Client: An arginine near the target's C-terminus lies against this antibody's heavy chain. What are the molecules?

Consultant: The target is bacterial small ribosomal subunit protein uS15, and the binder is an antibody Fv, numbered sequentially along each chain. The structures are models, so every effect on binding is a prediction, not a measurement.

Target: MALTTEEKKQVLSEYGLHETDTGSPEAQVAMLTKRIVDLTEHLKMHKHDHHSRRGLLLLVGRRRRLLKYVQKVDIERYRSLIERLGLRR

Starting antibody: VH: EVQLVESGGGLVQPGGSLRLSCAASGFSLLFFHTHWVRQAPGKGLEWVASILPVVRKTSYADSVKGRFTISADTSKNTAYLQMNSLRAEDTAVYYCARDKPFKPGNPKSLGVTIAYWGQGTLVTVSS VL: DIQMTQSPSSLSASVGDRVTITCRASQSIYSYLAWYQQKPGKAPKLLIYSASNLQSGVPSRFSGSRSGTDFTLTISSLQPEDFATYYCQQNYSYPYTFGQGTKVEIK

Backbone model:
Amino acid sequence: MALTTEEKKQVLSEYGLHETDTGSPEAQVAMLTKRIVDLTEHLKMHKHDHHSRRGLLLLVGRRRRLLKYVQKVDIERYRSLIERLGLRR
Amino acid sequence: EVQLVESGGGLVQPGGSLRLSCAASGFSLLFFHTHWVRQAPGKGLEWVASILPVVRKTSYADSVKGRFTISADTSKNTAYLQMNSLRAEDTAVYYCARDKPFKPGNPKSLGVTIAYWGQGTLVTVSS
Amino acid sequence: DIQMTQSPSSLSASVGDRVTITCRASQSIYSYLAWYQQKPGKAPKLLIYSASNLQSGVPSRFSGSRSGTDFTLTISSLQPEDFATYYCQQNYSYPYTFGQGTKVEIK
Repeated sequence: MALTTEEKKQVLSEYGLHETDTGSPEAQVAMLTKRIVDLTEHLKMHKHDHHSRRGLLLLVGRRRRLLKYVQKVDIERYRSLIERLGLRR
Repeated sequence: EVQLVESGGGLVQPGGSLRLSCAASGFSLLFFHTHWVRQAPGKGLEWVASILPVVRKTSYADSVKGRFTISADTSKNTAYLQMNSLRAEDTAVYYCARDKPFKPGNPKSLGVTIAYWGQGTLVTVSS
Repeated sequence: DIQMTQSPSSLSASVGDRVTITCRASQSIYSYLAWYQQKPGKAPKLLIYSASNLQSGVPSRFSGSRSGTDFTLTISSLQPEDFATYYCQQNYSYPYTFGQGTKVEIK
């Protein structure tokens, strides 16, 4: 499911590096995380929706790559992000 | 302006139930950690529970696991603490709290740091 | 659970004194430590986050430091409005545990 306009504004305000940032890795991870959770809930009700299941796997892969990027660039940013979004293991 | 307003405290018998509310304004609960922290009369602070609504992740102190349930209704921008099987030692002021804004360009803000607090609501568990 | 041992339990000091409060973690928490001030009848107020960073609006006489698992809150020159109870809290892992508090009284 897509984020609402207000949810996108909040994510960009909260996770952007500056006011005009629309694509920071942190903002992208936050938006992907909401989409992953929503799609996971959808698939609990629609177990045979193979199109949405493939979409979920693509989103998870994309988030994983962004997280690896943040980790490589700045481990403290990575630790803060995964803790903020409840992704810490 | 970030504000958190607790309500629902009161006097309740041991074994009873009570639901606390935390009405948030100035921000959306969806991407923030909301915490309940309590303080028994004349005692220190004790973390009770936390929720991150976007991922539906909850955490509880061992002293309340199985008895308390934290939840959030993002459409009402309100968090809740459902307290069941109350005991005398649950008597406390209960604070609702929220973490600092996430600042990715400033990595010095480690983890989830509680920064905004409500005024608290008193729960008294007594015969 | 990570235990936070705070000392002293209370202290009395004069205006202008340098005051030091310590907090020890039972295991490594890196710099995942915050300091709070609480005045009677009020909610806690964040002073220091991430062991050593001053929260916005907090006077510069407050500072925090870390040495291993030992953390220190320092008030360089105690003021009358600093009469309060101070708590440390680790935010490394749940449960987010607090120290037992230090009551600072003005002589």

Client: What does heavy-chain p.Phe32Val do?

Consultant: It is predicted to boost binding and becomes the baseline. Valine touches target Glu14 as phenylalanine does, while heavy-chain Arg98 gains a salt bridge to that glutamate and heavy-chain Phe102 a backbone hydrogen bond. The smaller side chain may let these neighbors settle around it.

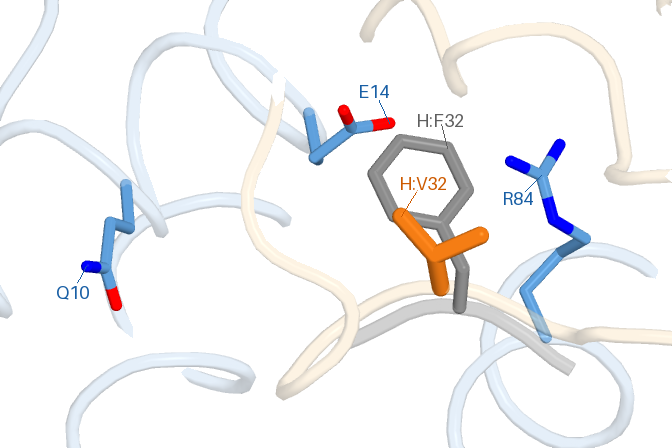
Heavy-chain p.Phe32Val with target Gln10, Glu14 and Arg84; old side chains are gray, new ones orange and target residues blue. In every panel, a dashed line is a polar contact in that particular model; only those that persist from model to model count as bonds in the text.

Client: And heavy-chain p.Phe31Ala with p.Val55Pro?

Consultant: The pair ranks far worse. Alanine gives up the ring's contacts with target Val11 and Lys34, proline rests against target Gly86, and heavy-chain Arg56 loses its salt bridge to target Glu41. Lost hydrophobic cover is a plausible cause, but either mutation could contribute.

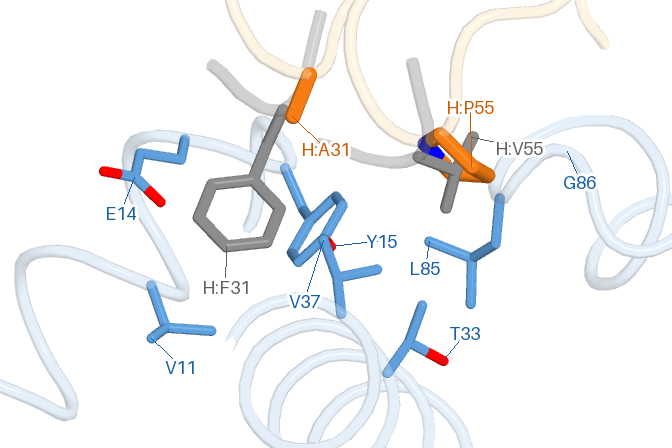
Heavy-chain p.Phe31Ala and p.Val55Pro with target Val11, Glu14, Tyr15, Thr33, Val37, Leu85 and Gly86.

Client: How about heavy-chain p.Gly111Tyr with p.Val112Pro?

Consultant: This variant comes out ahead in the prediction, and both mutations join the baseline. Tyrosine lies against target Ser80, and its backbone hydrogen bond goes to target Arg84, whereas glycine's goes to Ser80. Proline keeps valine's contact with target Glu83 but not Arg84. Heavy-chain Ser109 gains a backbone bond to Arg84, though heavy-chain Asp99 loses its salt bridge there. A stiffer loop may help, but the credit cannot be divided.

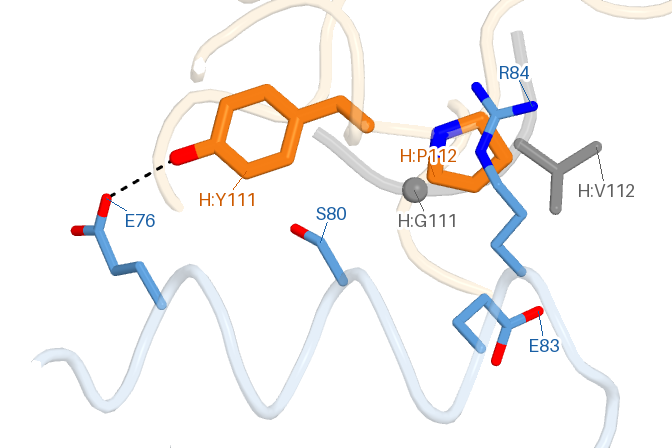
Heavy-chain p.Gly111Tyr and p.Val112Pro with target Glu76, Ser80, Glu83 and Arg84.

Client: What happens with heavy-chain p.Phe31Arg?

Consultant: It is predicted to bind much more weakly. Arginine forms a salt bridge with target Glu14 and a hydrogen bond with Tyr15, but abandons Gln10 and Val11 and brings positive charge near Lys34. The pose shifts too. As with alanine, Val11 loses its partner, suggesting this spot prefers a large hydrophobic group.

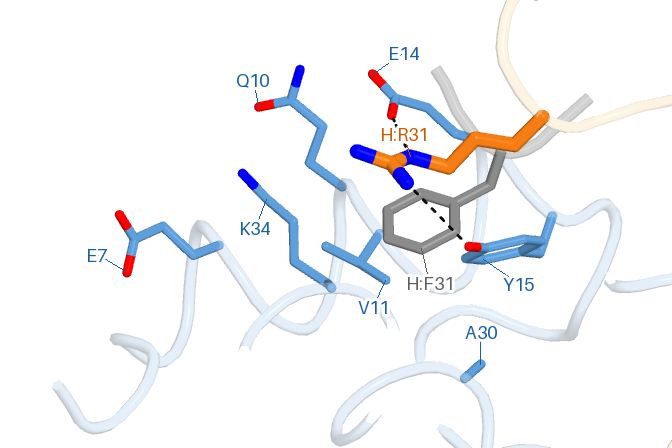
Heavy-chain p.Phe31Arg with target Glu7, Gln10, Val11, Glu14, Tyr15, Ala30 and Lys34.

Client: And heavy-chain p.Phe102Ile?

Consultant: That ranks far worse. Isoleucine retains the backbone bond to target Glu14 and contact with Tyr15, and touches Arg84, but no longer reaches Glu26. A branched side chain probably fits here less well than a flat ring.

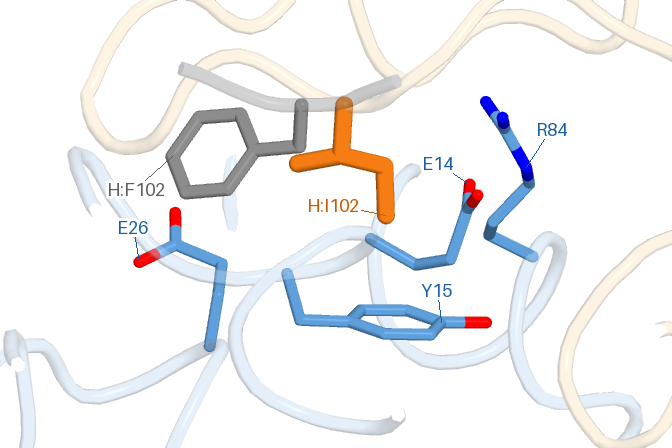
Heavy-chain p.Phe102Ile with target Glu14, Tyr15, Glu26 and Arg84.

Client: How does heavy-chain p.Lys100Pro fare?

Consultant: It comes out behind in the prediction. The backbone bond to target Arg84 survives, but heavy-chain Ser28 and Phe31 slip off target Gln10, and heavy-chain Val32 off target Glu14. Proline's constraint may disturb the neighboring loop.

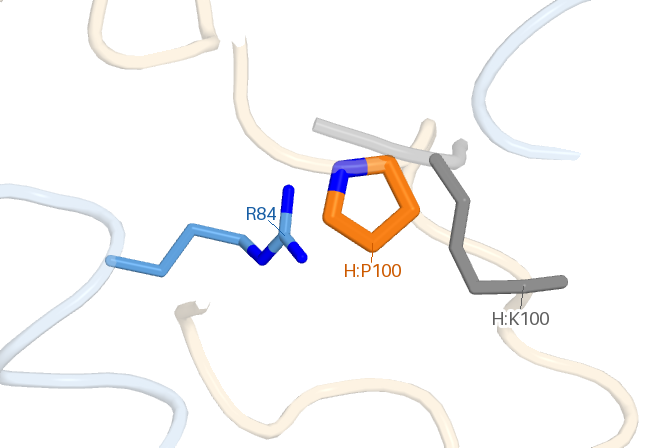
Heavy-chain p.Lys100Pro with target Arg84.

Client: What about heavy-chain p.Leu110Asn?

Consultant: It is predicted to be tolerated, ranking about level, and the baseline keeps leucine. Asparagine sheds contacts with target Glu26, Arg77, Ser80 and Leu81 while preserving the backbone bond to Arg84. The main chain may matter more here than the side chain.

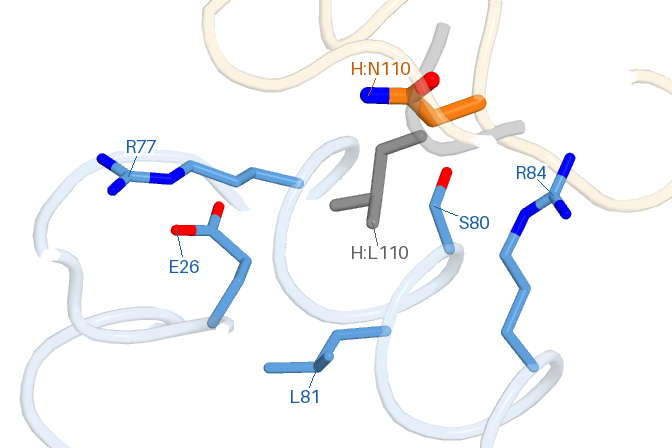
Heavy-chain p.Leu110Asn with target Glu26, Arg77, Ser80, Leu81 and Arg84.

Client: And heavy-chain p.Arg98Ile together with p.Phe102Leu?

Consultant: They are predicted to be very damaging. The variant has no reliable modeled placement, so its contacts are unknown. It removes both the charge paired with target Glu14 and the ring against target Tyr15, and either loss could matter.

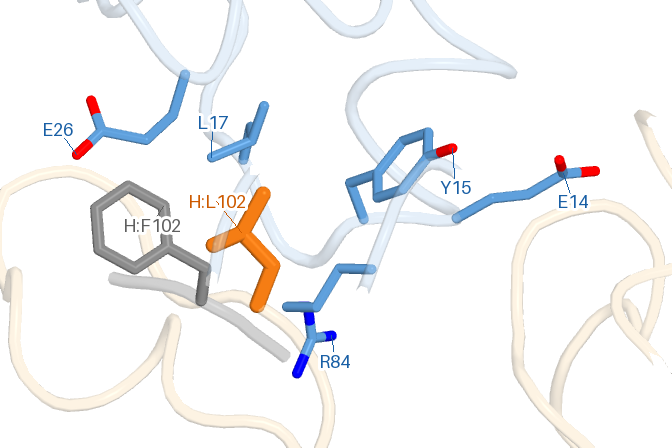
Heavy-chain p.Phe102Leu with target Glu14, Tyr15, Leu17, Glu26 and Arg84.

Client: What comes of heavy-chain p.Val32Lys with p.Lys57His?

Consultant: This combination falls far behind in the prediction. Lysine adds a salt bridge to target Glu14, but heavy-chain Arg98 loses its own, so the charges may compete. Histidine drops the contact with target Gly86, and the bridge from heavy-chain Arg56 to target Glu41 disappears. Neither mutation can be singled out.

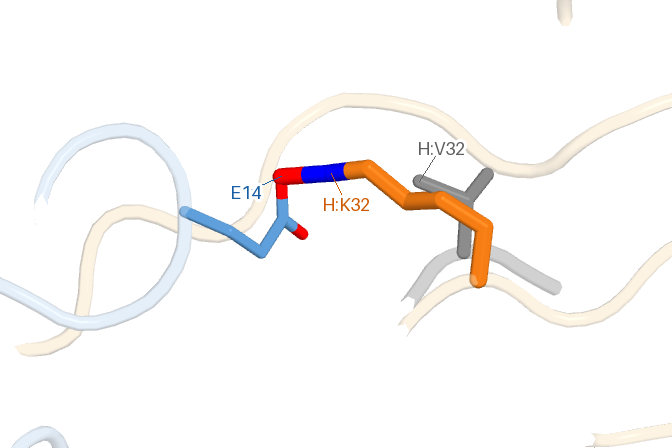
Heavy-chain p.Val32Lys with target Glu14.

Client: And heavy-chain p.Leu30Trp?

Consultant: It is predicted to diminish binding sharply. Tryptophan meets target Lys34 as leucine does, but heavy-chain Val54 loses that lysine and heavy-chain Phe31 loses target Gln10. The bulky ring probably crowds its neighbors.

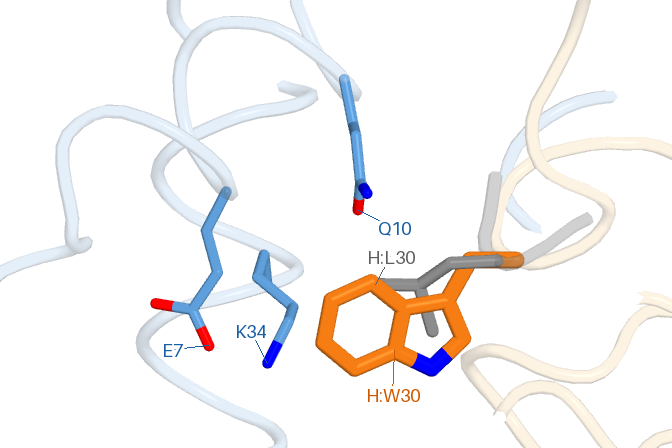
Heavy-chain p.Leu30Trp with target Glu7, Gln10 and Lys34.

Client: What does heavy-chain p.Phe27His do?

Consultant: It ranks far worse. Phenylalanine only grazes target Glu14, and histidine only Ser13, so direct contacts explain little. Heavy-chain His33 loses a hydrogen bond to target Arg84's backbone; perhaps phenylalanine supports the loop from within.

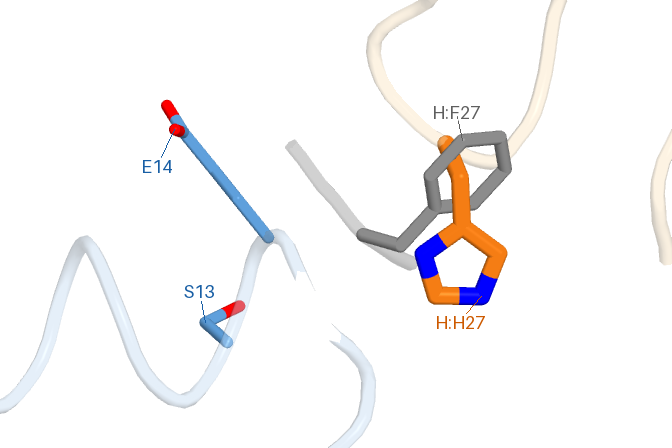
Heavy-chain p.Phe27His with target Ser13 and Glu14.

Client: How about heavy-chain p.Ser109Asn?

Consultant: It is predicted to bind more weakly. Both residues make a backbone bond to target Arg84. Heavy-chain Leu110 loses target Glu26 and Leu81, but such losses are tolerated in p.Leu110Asn, so the cause is unclear.

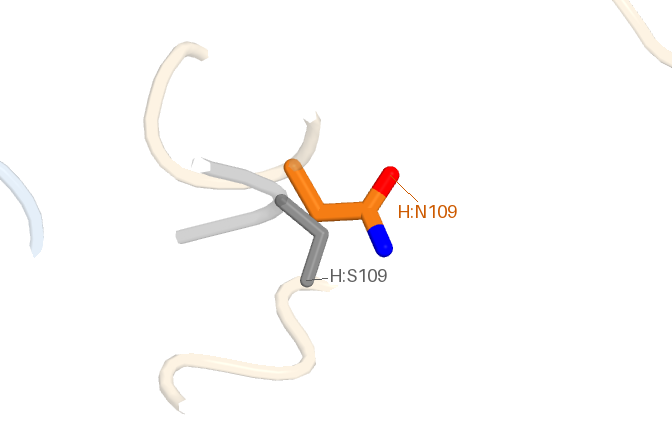
Close-up of heavy-chain p.Ser109Asn, with no target residue near enough to draw.

Client: And heavy-chain p.Ser28His with light-chain p.Ser93Gln?

Consultant: Together they rank worse. Histidine keeps serine's contact with target Gln10 and adds a hydrogen bond, while light-chain position 93 has no lasting target contact either way. The contacts do not account for the decline.

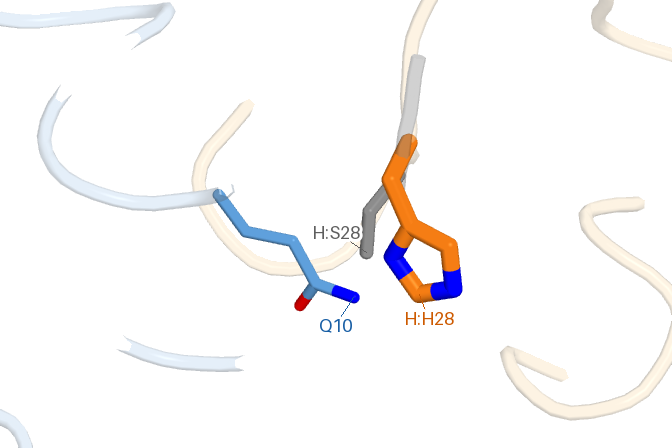
Heavy-chain p.Ser28His with target Gln10.

Client: What about heavy-chain p.Leu52Gly?

Consultant: The prediction puts it far behind. Leucine makes a hydrophobic contact with target Leu85, which glycine cannot supply, and heavy-chain Arg56 loses its bridge to target Glu41. An unfilled space or a looser loop could be responsible.

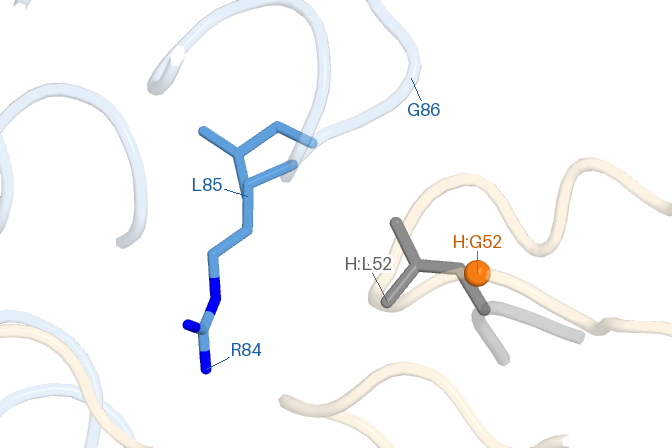
Heavy-chain p.Leu52Gly with target Arg84, Leu85 and Gly86.

Client: And heavy-chain p.Leu52Ser?

Consultant: This too is predicted to bind much more weakly. Serine merely brushes target Leu85 and Gly86. Both replacements give up the leucine-to-leucine contact, which points to missing hydrophobic bulk more than glycine's flexibility.

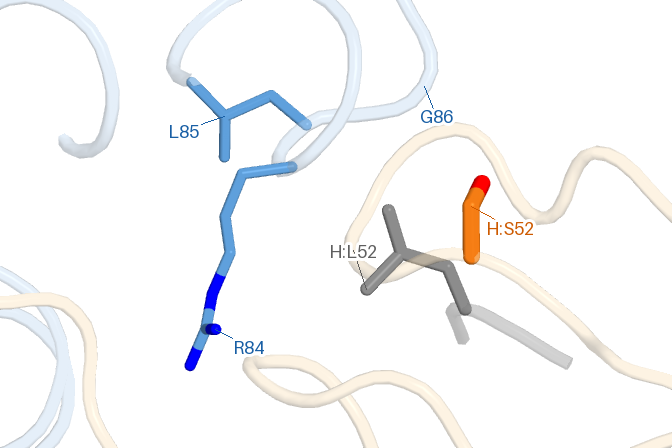
Heavy-chain p.Leu52Ser with target Arg84, Leu85 and Gly86.

Client: How does heavy-chain p.Ser28Arg fare?

Consultant: It is predicted to be advantageous and enters the baseline. Arginine lies against target Gln10 just as serine does, so the contacts leave the gain unexplained. Positive charge may suit a helix carrying target Glu6 and Glu7, though no new salt bridge appears.

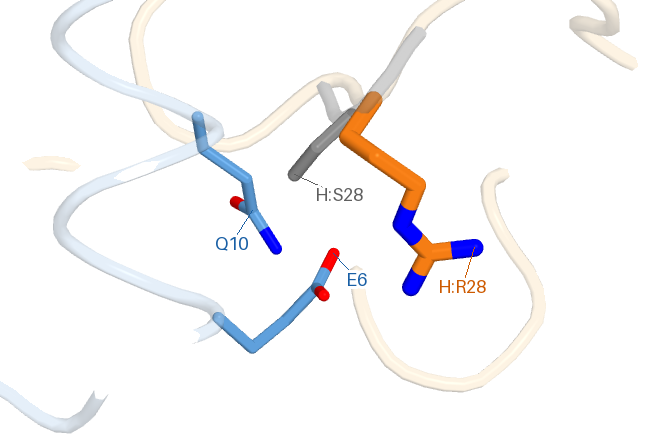
Heavy-chain p.Ser28Arg with target Glu6 and Gln10.

Client: What happens with heavy-chain p.Gly105Trp?

Consultant: It ranks far worse. Glycine just skims target Leu17, whereas tryptophan reaches Gly16 and His18. However, heavy-chain Pro104 loses target Leu17, and heavy-chain Lys100 its backbone bond to target Arg84. The loop may need glycine's smallness or flexibility.

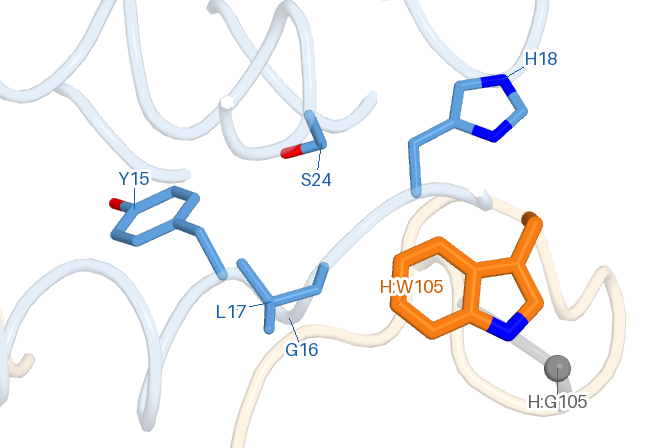
Heavy-chain p.Gly105Trp with target Tyr15, Gly16, Leu17, His18 and Ser24, the old binder overlaid on the new pose.

Client: And heavy-chain p.Lys57Pro with p.Pro104Ser?

Consultant: They are predicted to diminish binding greatly. Position 57 loses target Gly86 and a hydrogen bond to Arg88's backbone. Position 104 loses target Tyr15, Gly16, Leu17 and Ser24, and the bridge from heavy-chain Arg56 to target Glu41 breaks. With separate patches released, the blame cannot be apportioned.

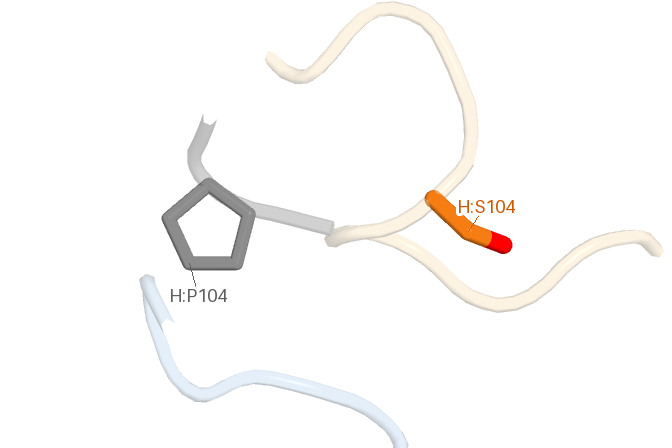
Heavy-chain p.Pro104Ser, the old binder overlaid on the new pose, with no target residue near enough to draw.

Client: Which design is best overall?

Consultant: The one carrying heavy-chain p.Ser28Arg, p.Phe32Val, p.Gly111Tyr and p.Val112Pro. It ranks far better than the start, and its interface is modeled with confidence.

Final antibody: VH: EVQLVESGGGLVQPGGSLRLSCAASGFRLLFVHTHWVRQAPGKGLEWVASILPVVRKTSYADSVKGRFTISADTSKNTAYLQMNSLRAEDTAVYYCARDKPFKPGNPKSLYPTIAYWGQGTLVTVSS VL: DIQMTQSPSSLSASVGDRVTITCRASQSIYSYLAWYQQKPGKAPKLLIYSASNLQSGVPSRFSGSRSGTDFTLTISSLQPEDFATYYCQQNYSYPYTFGQGTKVEIK

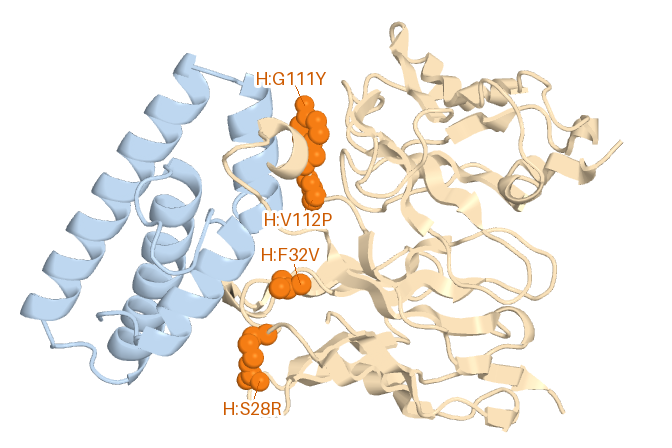
The final complex, target pale blue and binder pale orange, with side chains that differ from the start as orange spheres.

Client: So what does this target want from a binder?

Consultant: The predictions favor hydrophobic side chains of suitable shape: heavy-chain Phe31 against target Val11 and Lys34, heavy-chain Phe102 against target Tyr15, heavy-chain Leu52 against target Leu85, and heavy-chain Leu30 beside target Lys34. Target Arg84 takes backbone hydrogen bonds from heavy-chain positions 100 and 109 to 111, with some side-chain freedom at 110. Target Glu14 and Glu41 pair with heavy-chain Arg98 and Arg56.

In the heavy chain, the predictions also favor arginine at 28, valine at 32, Tyr111 with Pro112, and retaining Phe27, Ser109 and, less certainly, Lys57 and Pro104. They argue against bulky rings at 30 or 105, proline at 100, small residues at 52, and trading hydrophobic contact for a salt bridge at 31.